# A helical minibinder on a DUF1822 strand surface: questions and answers on each swap

Q: What does the binder have to cover?

A: The target is a DUF1822 domain-containing protein from Coelosphaeriaceae. The patch to be covered is a group of strands edged by loops. Its middle is greasy and aromatic, acidic side chains are scattered across it, and an exposed tryptophan sits on a loop at one side. A partner here needs both oily surface and well-placed polar groups. The binder is a small helical protein of 79 residues.

Every effect on binding given here is a computed judgment, based on how a structure prediction model rated the interface. The structures are computed too, and nothing has been measured.

Target sequence: MGDFLKSCSAIKACKRIMNMISKYEELCQVYAQARQASVESIEVCQGFAETFIAQMGLYFQCPIEIPSYSFDEQGSMHFYPALTLYADPLNPDEQQSELVVVSIALEKYEDCFGVTLFPWEDSFQIIENEVETFTPVYDYIFEKVKESYANSMIAVNNNTNKSIRNLGWDS

Starting binder sequence: SEEERERRLREIADIIAELFKSGRPEEAEEYLKDADSEDVNFVGKAINKNPDLTDEEKQKIFQFLFFKMFRLYREAKNQ

Folding the sequences together gives this model.
Amino acid sequence: MGDFLKSCSAIKACKRIMNMISKYEELCQVYAQARQASVESIEVCQGFAETFIAQMGLYFQCPIEIPSYSFDEQGSMHFYPALTLYADPLNPDEQQSELVVVSIALEKYEDCFGVTLFPWEDSFQIIENEVETFTPVYDYIFEKVKESYANSMIAVNNNTNKSIRNLGWDS
Amino acid sequence: SEEERERRLREIADIIAELFKSGRPEEAEEYLKDADSEDVNFVGKAINKNPDLTDEEKQKIFQFLFFKMFRLYREAKNQ
Repeated sequence: MGDFLKSCSAIKACKRIMNMISKYEELCQVYAQARQASVESIEVCQGFAETFIAQMGLYFQCPIEIPSYSFDEQGSMHFYPALTLYADPLNPDEQQSELVVVSIALEKYEDCFGVTLFPWEDSFQIIENEVETFTPVYDYIFEKVKESYANSMIAVNNNTNKSIRNLGWDS
Repeated sequence: SEEERERRLREIADIIAELFKSGRPEEAEEYLKDADSEDVNFVGKAINKNPDLTDEEKQKIFQFLFFKMFRLYREAKNQ
């Protein structure tokens, strides 16, 4: 396959084209650089989110789920950590439970991460390797979960159902 | 009037609910193009109370509303 494209004339034409930076090649280089920067930003935010979730699990002493995440056009991450609550956590089988979902926007700044909790729009600055900066966010979530149950009705179902509570929208 | 604003926002919430149920969520943004954060919050509470939405449908709509609220929040910070 493929030696018939190597005539002397075709080889010279290919080499001249390869030695010139076209407008198209320059645009491709700009695209590639922008793409790489976006990939790196996404990876940084994903790594932080993994750390944030791991520390949240340690704080609450329960598994934390991430049902979904997405990025907006400016590179900010939106993710939805969730925890399951049981009336009797020692016997989770065959009882009703509720999945509590928190909506979090994450922004990468030069020296920290900005974490904003919705719908309250309260923001925190977190430094990835300083666990003490994480705790105020978890304290806030803890208090908001308690407020949610104090102020709103629980969905009751007679089957093995897992209802969803979207924290902050239940008032 | 505040009463008229709230009626309009409840109508918007119903339209958004129908768009998501009918598989047309991309059309929802147009109905919130002039909304501020208080308007979006009101719509979110109306969605939460909507008995015709499943929990899964509500969660998808809340994700859409959160994106909108964050854009508004960011714009307000930059002004």

Q: How does the starting binder sit on that surface?

A: Its third and fourth helices do the work. On helix 4, the binder's Phe66, Met69 and Phe70 all lie against the target's Phe118, while Phe62 rests on the target's Asn166 and Trp169. Around them, the binder's Asp55 hydrogen-bonds to the backbone of the target's Ile164, and Arg74 pairs with the target's Asp72. On helix 3, the binder's Ser37 bonds to the target's Glu121, and Asn48 reaches Trp169. This is the first incumbent. Each design below is compared with the incumbent of its moment.

## Methionine 69 to asparagine, with arginine 74 to lysine

Q: Both residues are on helix 4. The binder's Met69 packs against the target's Phe118, Pro119, Glu121 and Trp169. Its Arg74 forms a salt bridge with the target's Asp72 and a hydrogen bond with Gln74. Could you help me understand how this double swap affects the way the binder recognises the target?

A: Recognition is predicted to suffer, so the incumbent stays. The model gives no trustworthy placement for either new side chain, so there are no new contacts to read. Asparagine is smaller and more polar than methionine, which probably suits a greasy spot poorly. The two swaps come together, so the blame can't be divided.

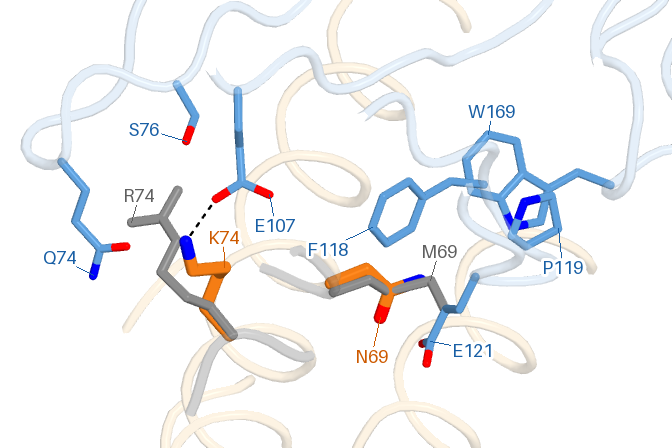
Close-up of methionine 69 to asparagine and arginine 74 to lysine, with the old side chains gray, the new ones orange and the target's Gln74, Ser76, Glu107, Phe118, Pro119, Glu121 and Trp169 blue. Each close-up shows one of several predicted models, with close polar atoms joined by dashes; the text follows the consensus of the predictions, so the two can differ.

## Glutamine 59 to phenylalanine

Q: The binder's Gln59, on helix 4, only grazes the target's Val101, Ile164 and Asn166. What would you expect if it became phenylalanine?

A: Expect stronger predicted binding. The swap is kept, and this design becomes the incumbent. Phe59 now packs on the target's Pro67, Ser68, Tyr80 and Val101. A large aromatic side chain likely gains more than glutamine does beside these mostly nonpolar neighbours.

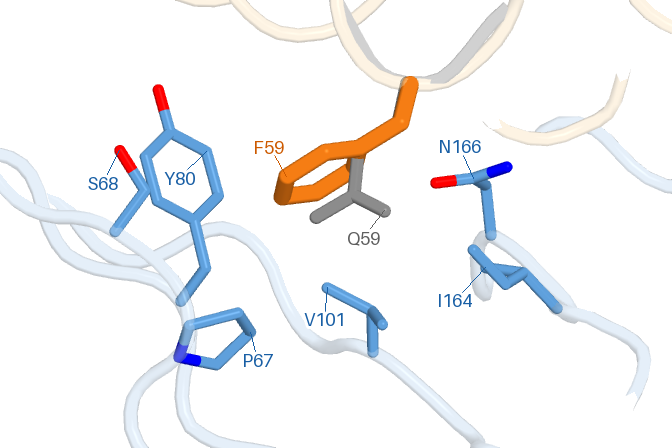
Close-up of glutamine 59 to phenylalanine, with the target's Pro67, Ser68, Tyr80, Val101, Ile164 and Asn166.

## Aspartate 55 to leucine

Q: At the start of helix 4, the binder's Asp55 hydrogen-bonds to the backbone of the target's Ile164 and packs against that residue. Give me a call on leucine here: keep, cut or indifferent?

A: Cut; binding is predicted to be far worse, and aspartate stays. The new side chain has no reliable modelled position. Leucine's side chain can't form hydrogen bonds, so the link to Ile164 is probably what this design misses.

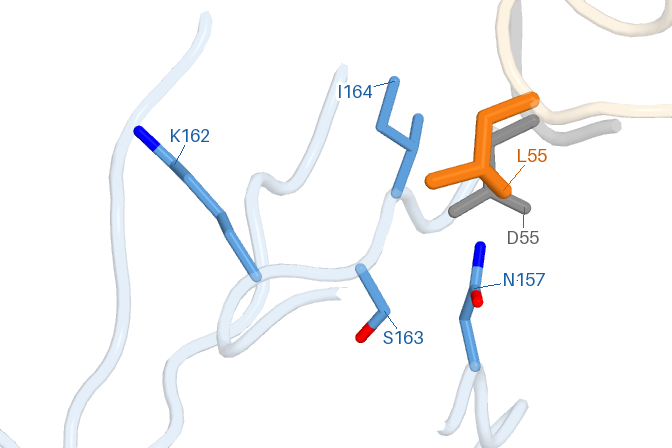
Close-up of aspartate 55 to leucine, with the target's Asn157, Lys162, Ser163 and Ile164.

## Phenylalanine 70 to lysine

Q: The binder's Phe70 lies in the middle of the site, against the target's Ser76, His78, Ala105, Glu107 and Phe118. Acidic residues are close by. Would a lysine variant outcompete the incumbent for the target?

A: No, it would plausibly lose, and phenylalanine stays. Lys70 does find partners: modelled salt bridges with the target's Asp72 and Glu107, and hydrogen bonds with Gln74 and Ser76. It still touches His78, Ala105 and Phe118. Elsewhere, the binder's Phe59 loses its contacts with Pro67, Ser68 and Val101. The new charge pairs probably don't repay the loss of an aromatic ring at the centre.

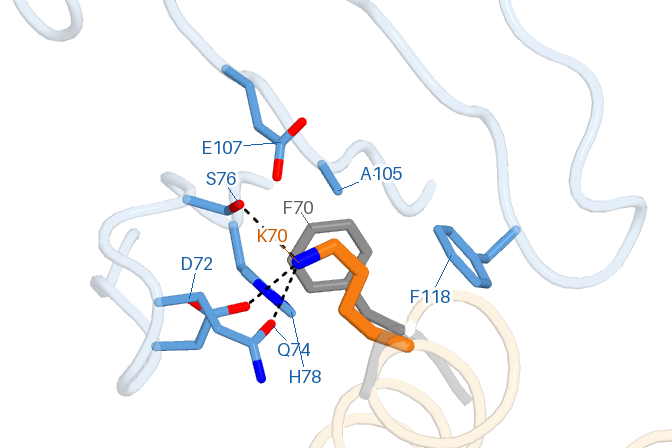
Close-up of phenylalanine 70 to lysine, with the target's Asp72, Gln74, Ser76, His78, Ala105, Glu107 and Phe118.

## Phenylalanine 62 to leucine, with phenylalanine 66 to leucine

Q: The binder's Phe62 packs on the target's Asn166 and Trp169. Its Phe66 covers His78, Tyr80, Ser103, Ile104, Ala105 and Phe118. Would turning both into leucine hurt how this binder sticks to the target?

A: No, there is likely no real effect, and the incumbent keeps both phenylalanines. Leu62 holds the same two contacts, while Leu66 keeps only Tyr80, Ser103 and Phe118. The binder's Asn48 gains a hydrogen bond to Asn166, but Asp55 loses its bond to Ile164. Leucine is also greasy, which may be why the pair is tolerated.

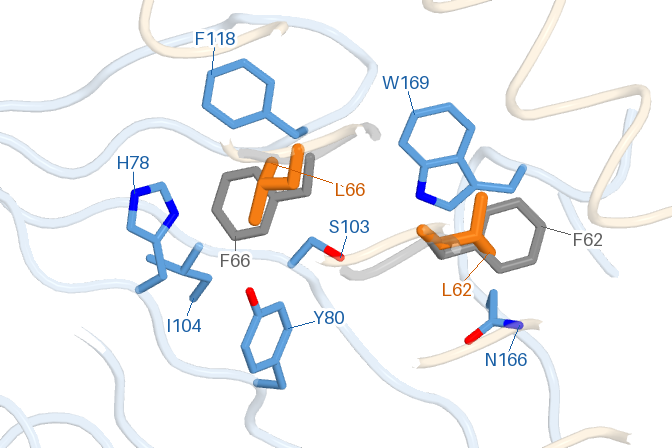
Close-up of phenylalanine 66 to leucine and phenylalanine 62 to leucine, with the target's His78, Tyr80, Ser103, Ile104, Phe118, Asn166 and Trp169.

## Phenylalanine 66 to tyrosine

Q: The binder's Phe66 has the same broad set of contacts as before, all of them packing. Could you kindly advise me whether tyrosine weakens or strengthens the grip on the target?

A: It strengthens the predicted grip. Tyrosine 66 is carried forward in a new incumbent. It keeps most of the packing and adds hydrogen bonds to the target's His78 and to the backbone of Ile104 and Ala105. The likely gain is a polar group added to a ring that already fits. Some packing by the binder's Phe59 and Phe70 is lost in exchange.

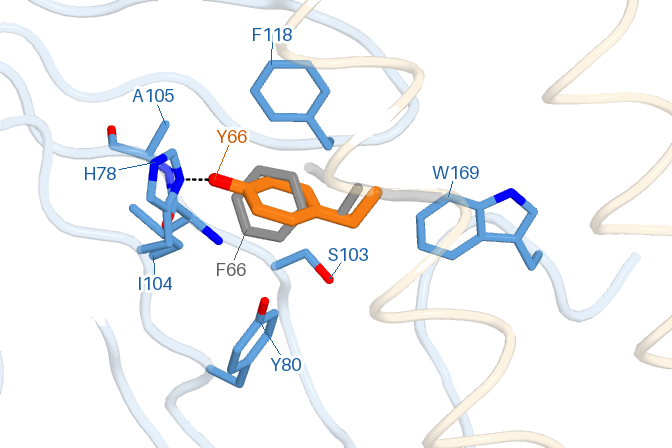
Close-up of phenylalanine 66 to tyrosine, with the target's His78, Tyr80, Ser103, Ile104, Ala105, Phe118 and Trp169.

## Lysine 45 to methionine, with glutamine 63 to methionine

Q: On helix 3, the binder's Lys45 packs on the target's Ser171. On helix 4, its Gln63 hydrogen-bonds to Ser68 and packs on Tyr80. Could you help me understand what this double swap does to recognition?

A: Recognition is predicted to suffer badly, and neither swap is kept. Met45 has only marginal contact with the target's Trp169 and Ser171. Met63 still packs on Tyr80 but loses the bond to Ser68. These changes look too small to explain so large a drop, and this design can't say which swap matters more.

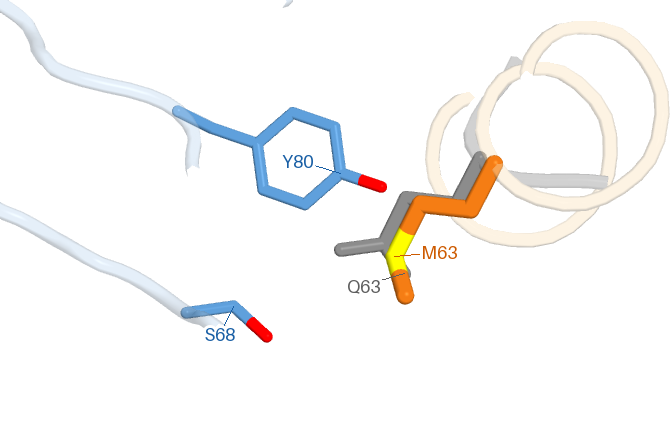
Close-up of glutamine 63 to methionine, with the target's Ser68 and Tyr80.

## Tyrosine 66 to tryptophan

Q: The binder's Tyr66 now hydrogen-bonds to the target's His78 and to the backbone of Ile104 and Ala105, as well as packing widely. What would you expect from tryptophan in its place?

A: Expect much weaker binding, likely; tyrosine stays. All three hydrogen bonds disappear. Trp66 packs instead on the target's Tyr80, Val101, Ser103, Asn166 and Trp169. Phenylalanine serves here without those bonds, so tryptophan's extra size is probably part of the trouble.

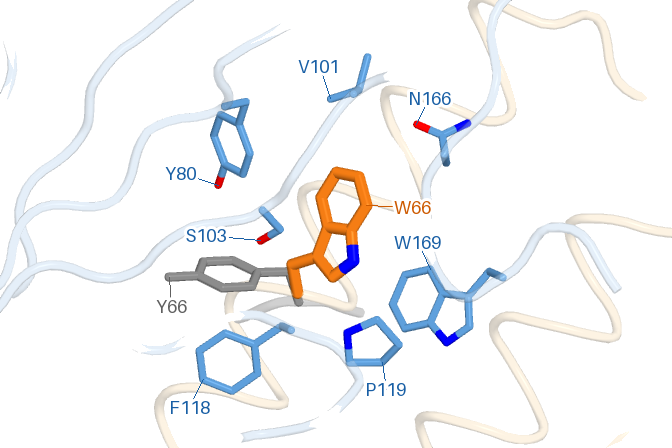
Close-up of tyrosine 66 to tryptophan, with the target's Tyr80, Val101, Ser103, Phe118, Pro119, Asn166 and Trp169.

## Glutamine 63 to methionine

Q: Here the helix 4 swap is made alone. The binder's Gln63 still bonds to the target's Ser68 and packs on Tyr80. Give me a call: keep, cut or indifferent?

A: Indifferent; predicted binding is flat, and the incumbent keeps glutamine. Met63 holds on to Tyr80 and gives up Ser68. Methionine's greasier side chain may offset the lost polar contact. The result also shifts suspicion for the earlier double swap towards lysine 45 to methionine, or towards the combination.

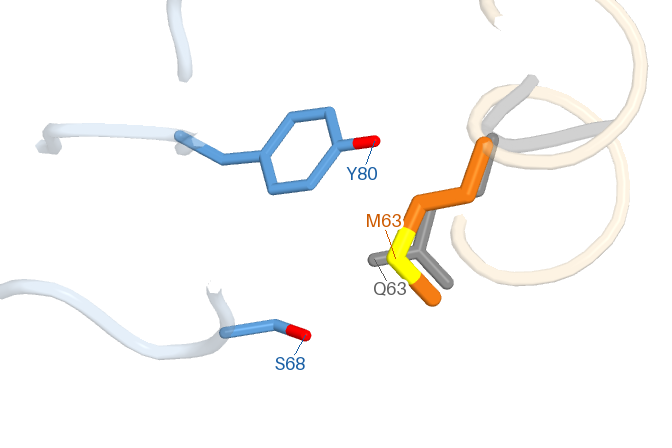
Close-up of glutamine 63 to methionine as a single swap, with the target's Ser68 and Tyr80.

## Serine 37 to lysine, with phenylalanine 62 to serine

Q: The binder's Ser37, on helix 3, hydrogen-bonds to the target's Glu121. Its Phe62, on helix 4, packs on Asn166 and Trp169. Would the variant with both swaps outcompete the incumbent?

A: Yes, plausibly it would, and both swaps go into the new incumbent. Lys37 forms a salt bridge with Glu121, a natural match of opposite charges. Ser62 hydrogen-bonds to Asn166 and still touches Trp169. The binder's Asn41 and Asn48 also gain bonds, to Trp169 and Asn166 respectively. The gain belongs to the pair, as neither swap is tested alone.

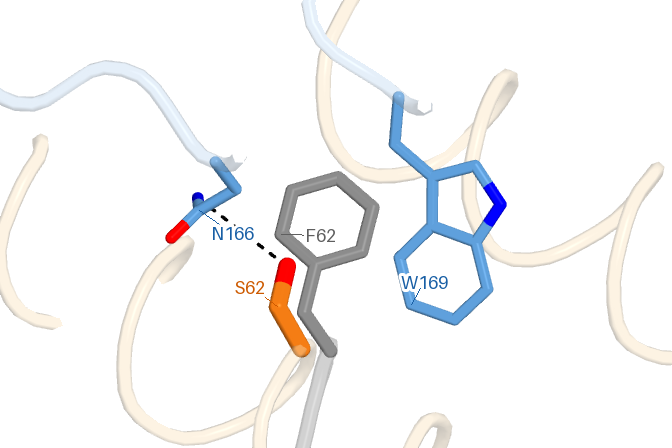
Close-up of phenylalanine 62 to serine, with the target's Asn166 and Trp169.

## Aspartate 55 to asparagine

Q: The binder's Asp55 packs on the target's Ser163 and Ile164 and hydrogen-bonds to the backbone of Ile164. Would asparagine, nearly the same size, hurt how this binder sticks to the target?

A: Yes, it's predicted to hurt, and aspartate stays. Asn55 keeps the packing, but its hydrogen bond moves to the backbone of the target's Lys162. A few contacts appear elsewhere without rescuing the design. With size almost unchanged, the lost negative charge is a likely reason.

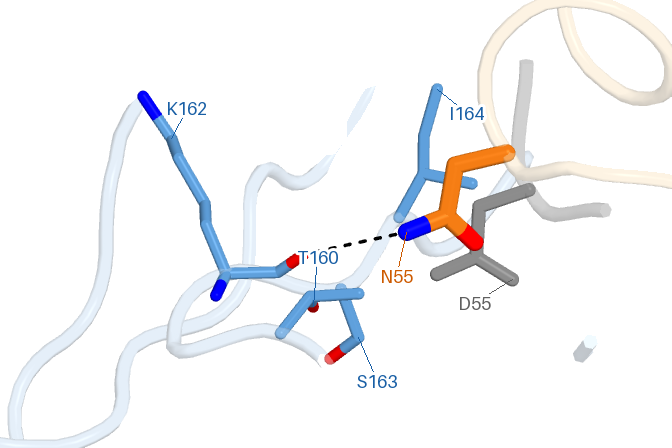
Close-up of aspartate 55 to asparagine, with the target's Thr160, Lys162, Ser163 and Ile164.

## Glycine 44 to alanine, with glutamine 63 to methionine

Q: The binder's Gly44, on helix 3, hardly meets the target's Trp169. Its Gln63 hydrogen-bonds to Ser68 and packs on Tyr80. Could you kindly advise me whether this double swap weakens or strengthens the grip?

A: It strengthens the grip, as modelled, and both swaps are carried into a new incumbent. Ala44 now packs on Trp169, and Met63 keeps Tyr80 while losing Ser68. Methionine 63 alone looks neutral in an earlier incumbent, so alanine's small nonpolar addition is the likelier source of the gain, though it is never tested by itself.

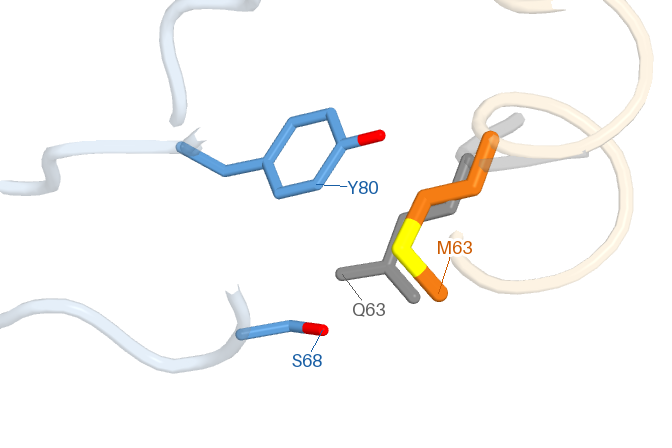
Close-up of glutamine 63 to methionine, with the target's Ser68 and Tyr80.

## Asparagine 41 to isoleucine

Q: The binder's Asn41, on helix 3, hydrogen-bonds to the target's Trp169. Could you help me understand the effect of isoleucine here on recognition?

A: Recognition is predicted to suffer, and asparagine stays. Ile41 packs on Trp169 but can't hydrogen-bond through its side chain. Greasy contact alone probably doesn't replace that polar link.

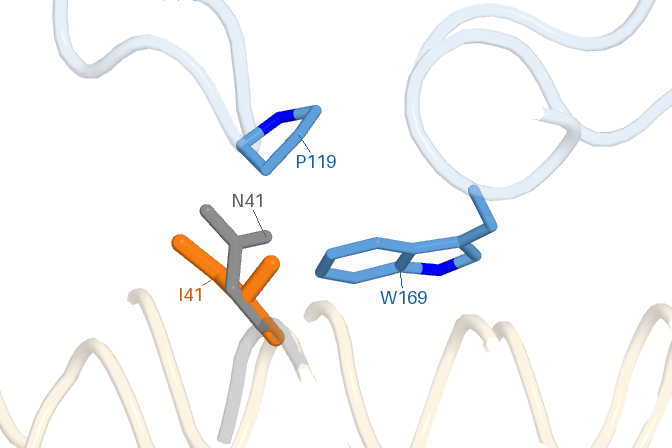
Close-up of asparagine 41 to isoleucine, with the target's Pro119 and Trp169.

## Methionine 63 to glutamine

Q: This swap restores the original residue in the current incumbent, where the binder's Met63 packs on the target's Tyr80. What would you expect?

A: Expect roughly unchanged binding, by prediction; the incumbent keeps methionine. Gln63 regains its hydrogen bond to Ser68 and still packs on Tyr80. The polar bond and methionine's greasier surface seem to be worth about the same here.

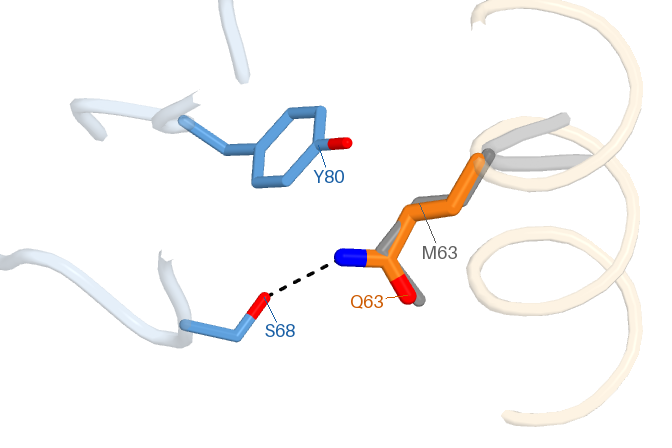
Close-up of methionine 63 to glutamine, with the target's Ser68 and Tyr80.

## Methionine 63 to phenylalanine

Q: The binder's Met63 packs on the target's Tyr80, and phenylalanine would put an aromatic ring beside another. Keep, cut or indifferent?

A: Cut; binding is predicted to be far worse, and methionine stays. Phe63 still packs on Tyr80, but the binder's Ser62 loses Asn166 and Leu65 loses Trp169. The stiffer, bulkier ring may disturb its neighbours, though these contacts only partly account for so large a fall.

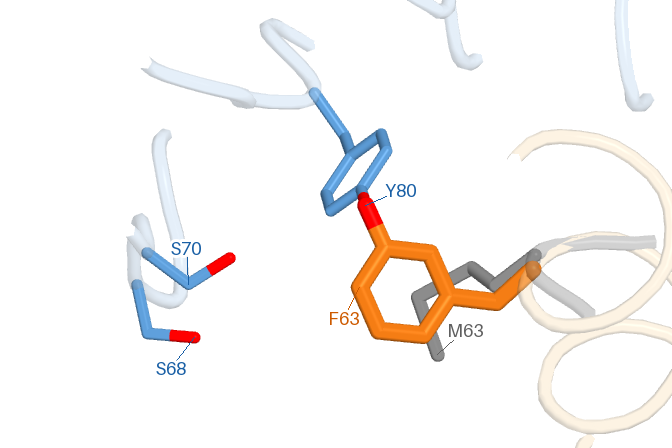
Close-up of methionine 63 to phenylalanine, with the target's Ser68, Ser70 and Tyr80.

## Asparagine 41 to tyrosine

Q: The binder's Asn41 again starts with its hydrogen bond to the target's Trp169. Tyrosine is larger but can also hydrogen-bond. Would this variant outcompete the incumbent?

A: No, plausibly it would lose, and asparagine stays. Tyr41 packs on the target's Pro119 and Trp169 and bonds to the backbone of Gly168. Meanwhile, the binder's Ser62 and Leu65 both lose contact with Trp169. The added bulk probably costs more than its new contacts return.

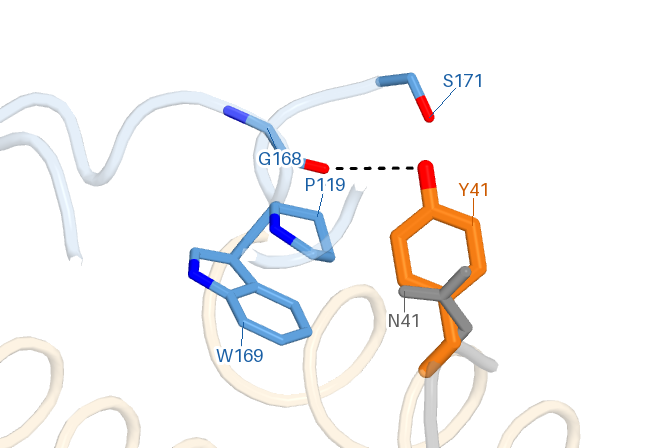
Close-up of asparagine 41 to tyrosine, with the target's Pro119, Gly168, Trp169 and Ser171.

## Asparagine 41 to phenylalanine, with arginine 74 to lysine

Q: The binder's Asn41 bonds to the target's Trp169. Its Arg74 forms salt bridges with Asp72 and Glu107 and hydrogen bonds with Gln74 and Ser76. Would this double swap hurt how the binder sticks to the target?

A: Yes, it's predicted to hurt a great deal, and neither swap is kept. Phe41 packs on Pro119 and Trp169 without the hydrogen bond. Lys74 keeps only the salt bridge with Glu107. Lysine has the same charge as arginine but fewer groups for hydrogen bonding, a likely part of the loss. The shares of the two swaps remain unknown.

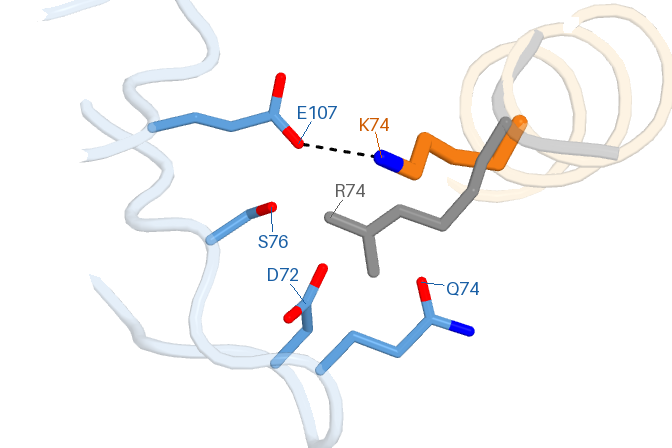
Close-up of arginine 74 to lysine, with the target's Asp72, Gln74, Ser76 and Glu107.

## The resulting design

Q: Which design stands at the end?

A: The overall best is the incumbent that takes in alanine 44 and methionine 63. Compared with the start, it also carries lysine 37, phenylalanine 59, serine 62 and tyrosine 66. It is predicted to bind far better than the starting design, with a confidently modelled interface.

Final binder sequence: SEEERERRLREIADIIAELFKSGRPEEAEEYLKDADKEDVNFVAKAINKNPDLTDEEKFKISMFLYFKMFRLYREAKNQ

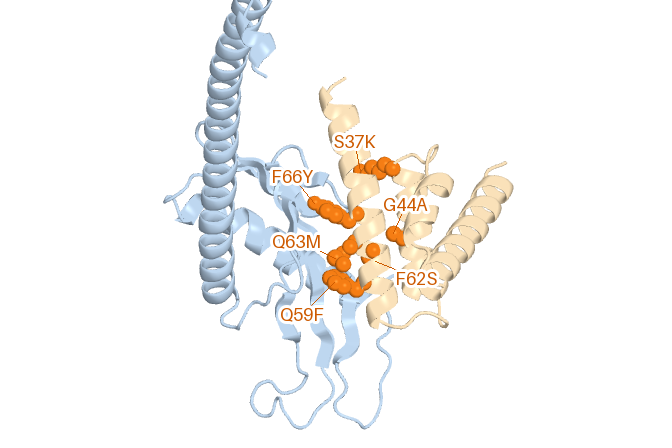
The whole final complex, with the target pale blue, the binder pale orange and the side chains that differ from the start shown as orange spheres.

## What this target wants from a binder

Q: What should a designer take from all this?

A: The predictions favor an aromatic core on helix 4. Position 59 gains from phenylalanine, and 70 prefers phenylalanine to lysine even with acids nearby. Position 66 does best with tyrosine, which combines packing with hydrogen bonds; tryptophan is strongly disfavored there.

Around that core, they favor precise polar groups. Position 55 wants aspartate, since both leucine and asparagine lose ground. Position 41 wants asparagine: isoleucine and tyrosine do worse, as does phenylalanine in a paired swap. Arginine at 74 and methionine at 69 look worth keeping, though their replacements are tested only in pairs.

Lysine 37, facing the target's Glu121, and serine 62, beside Asn166, are favored as a pair. Alanine at 44 probably helps against Trp169. Lysine 45 is best left alone, on indirect evidence. Position 63 accepts glutamine or methionine but not phenylalanine.

The thing to avoid is assuming that more bulk or more contacts means better predicted binding. At 41, 63 and 66, larger aromatic side chains keep or gain packing and still fall behind.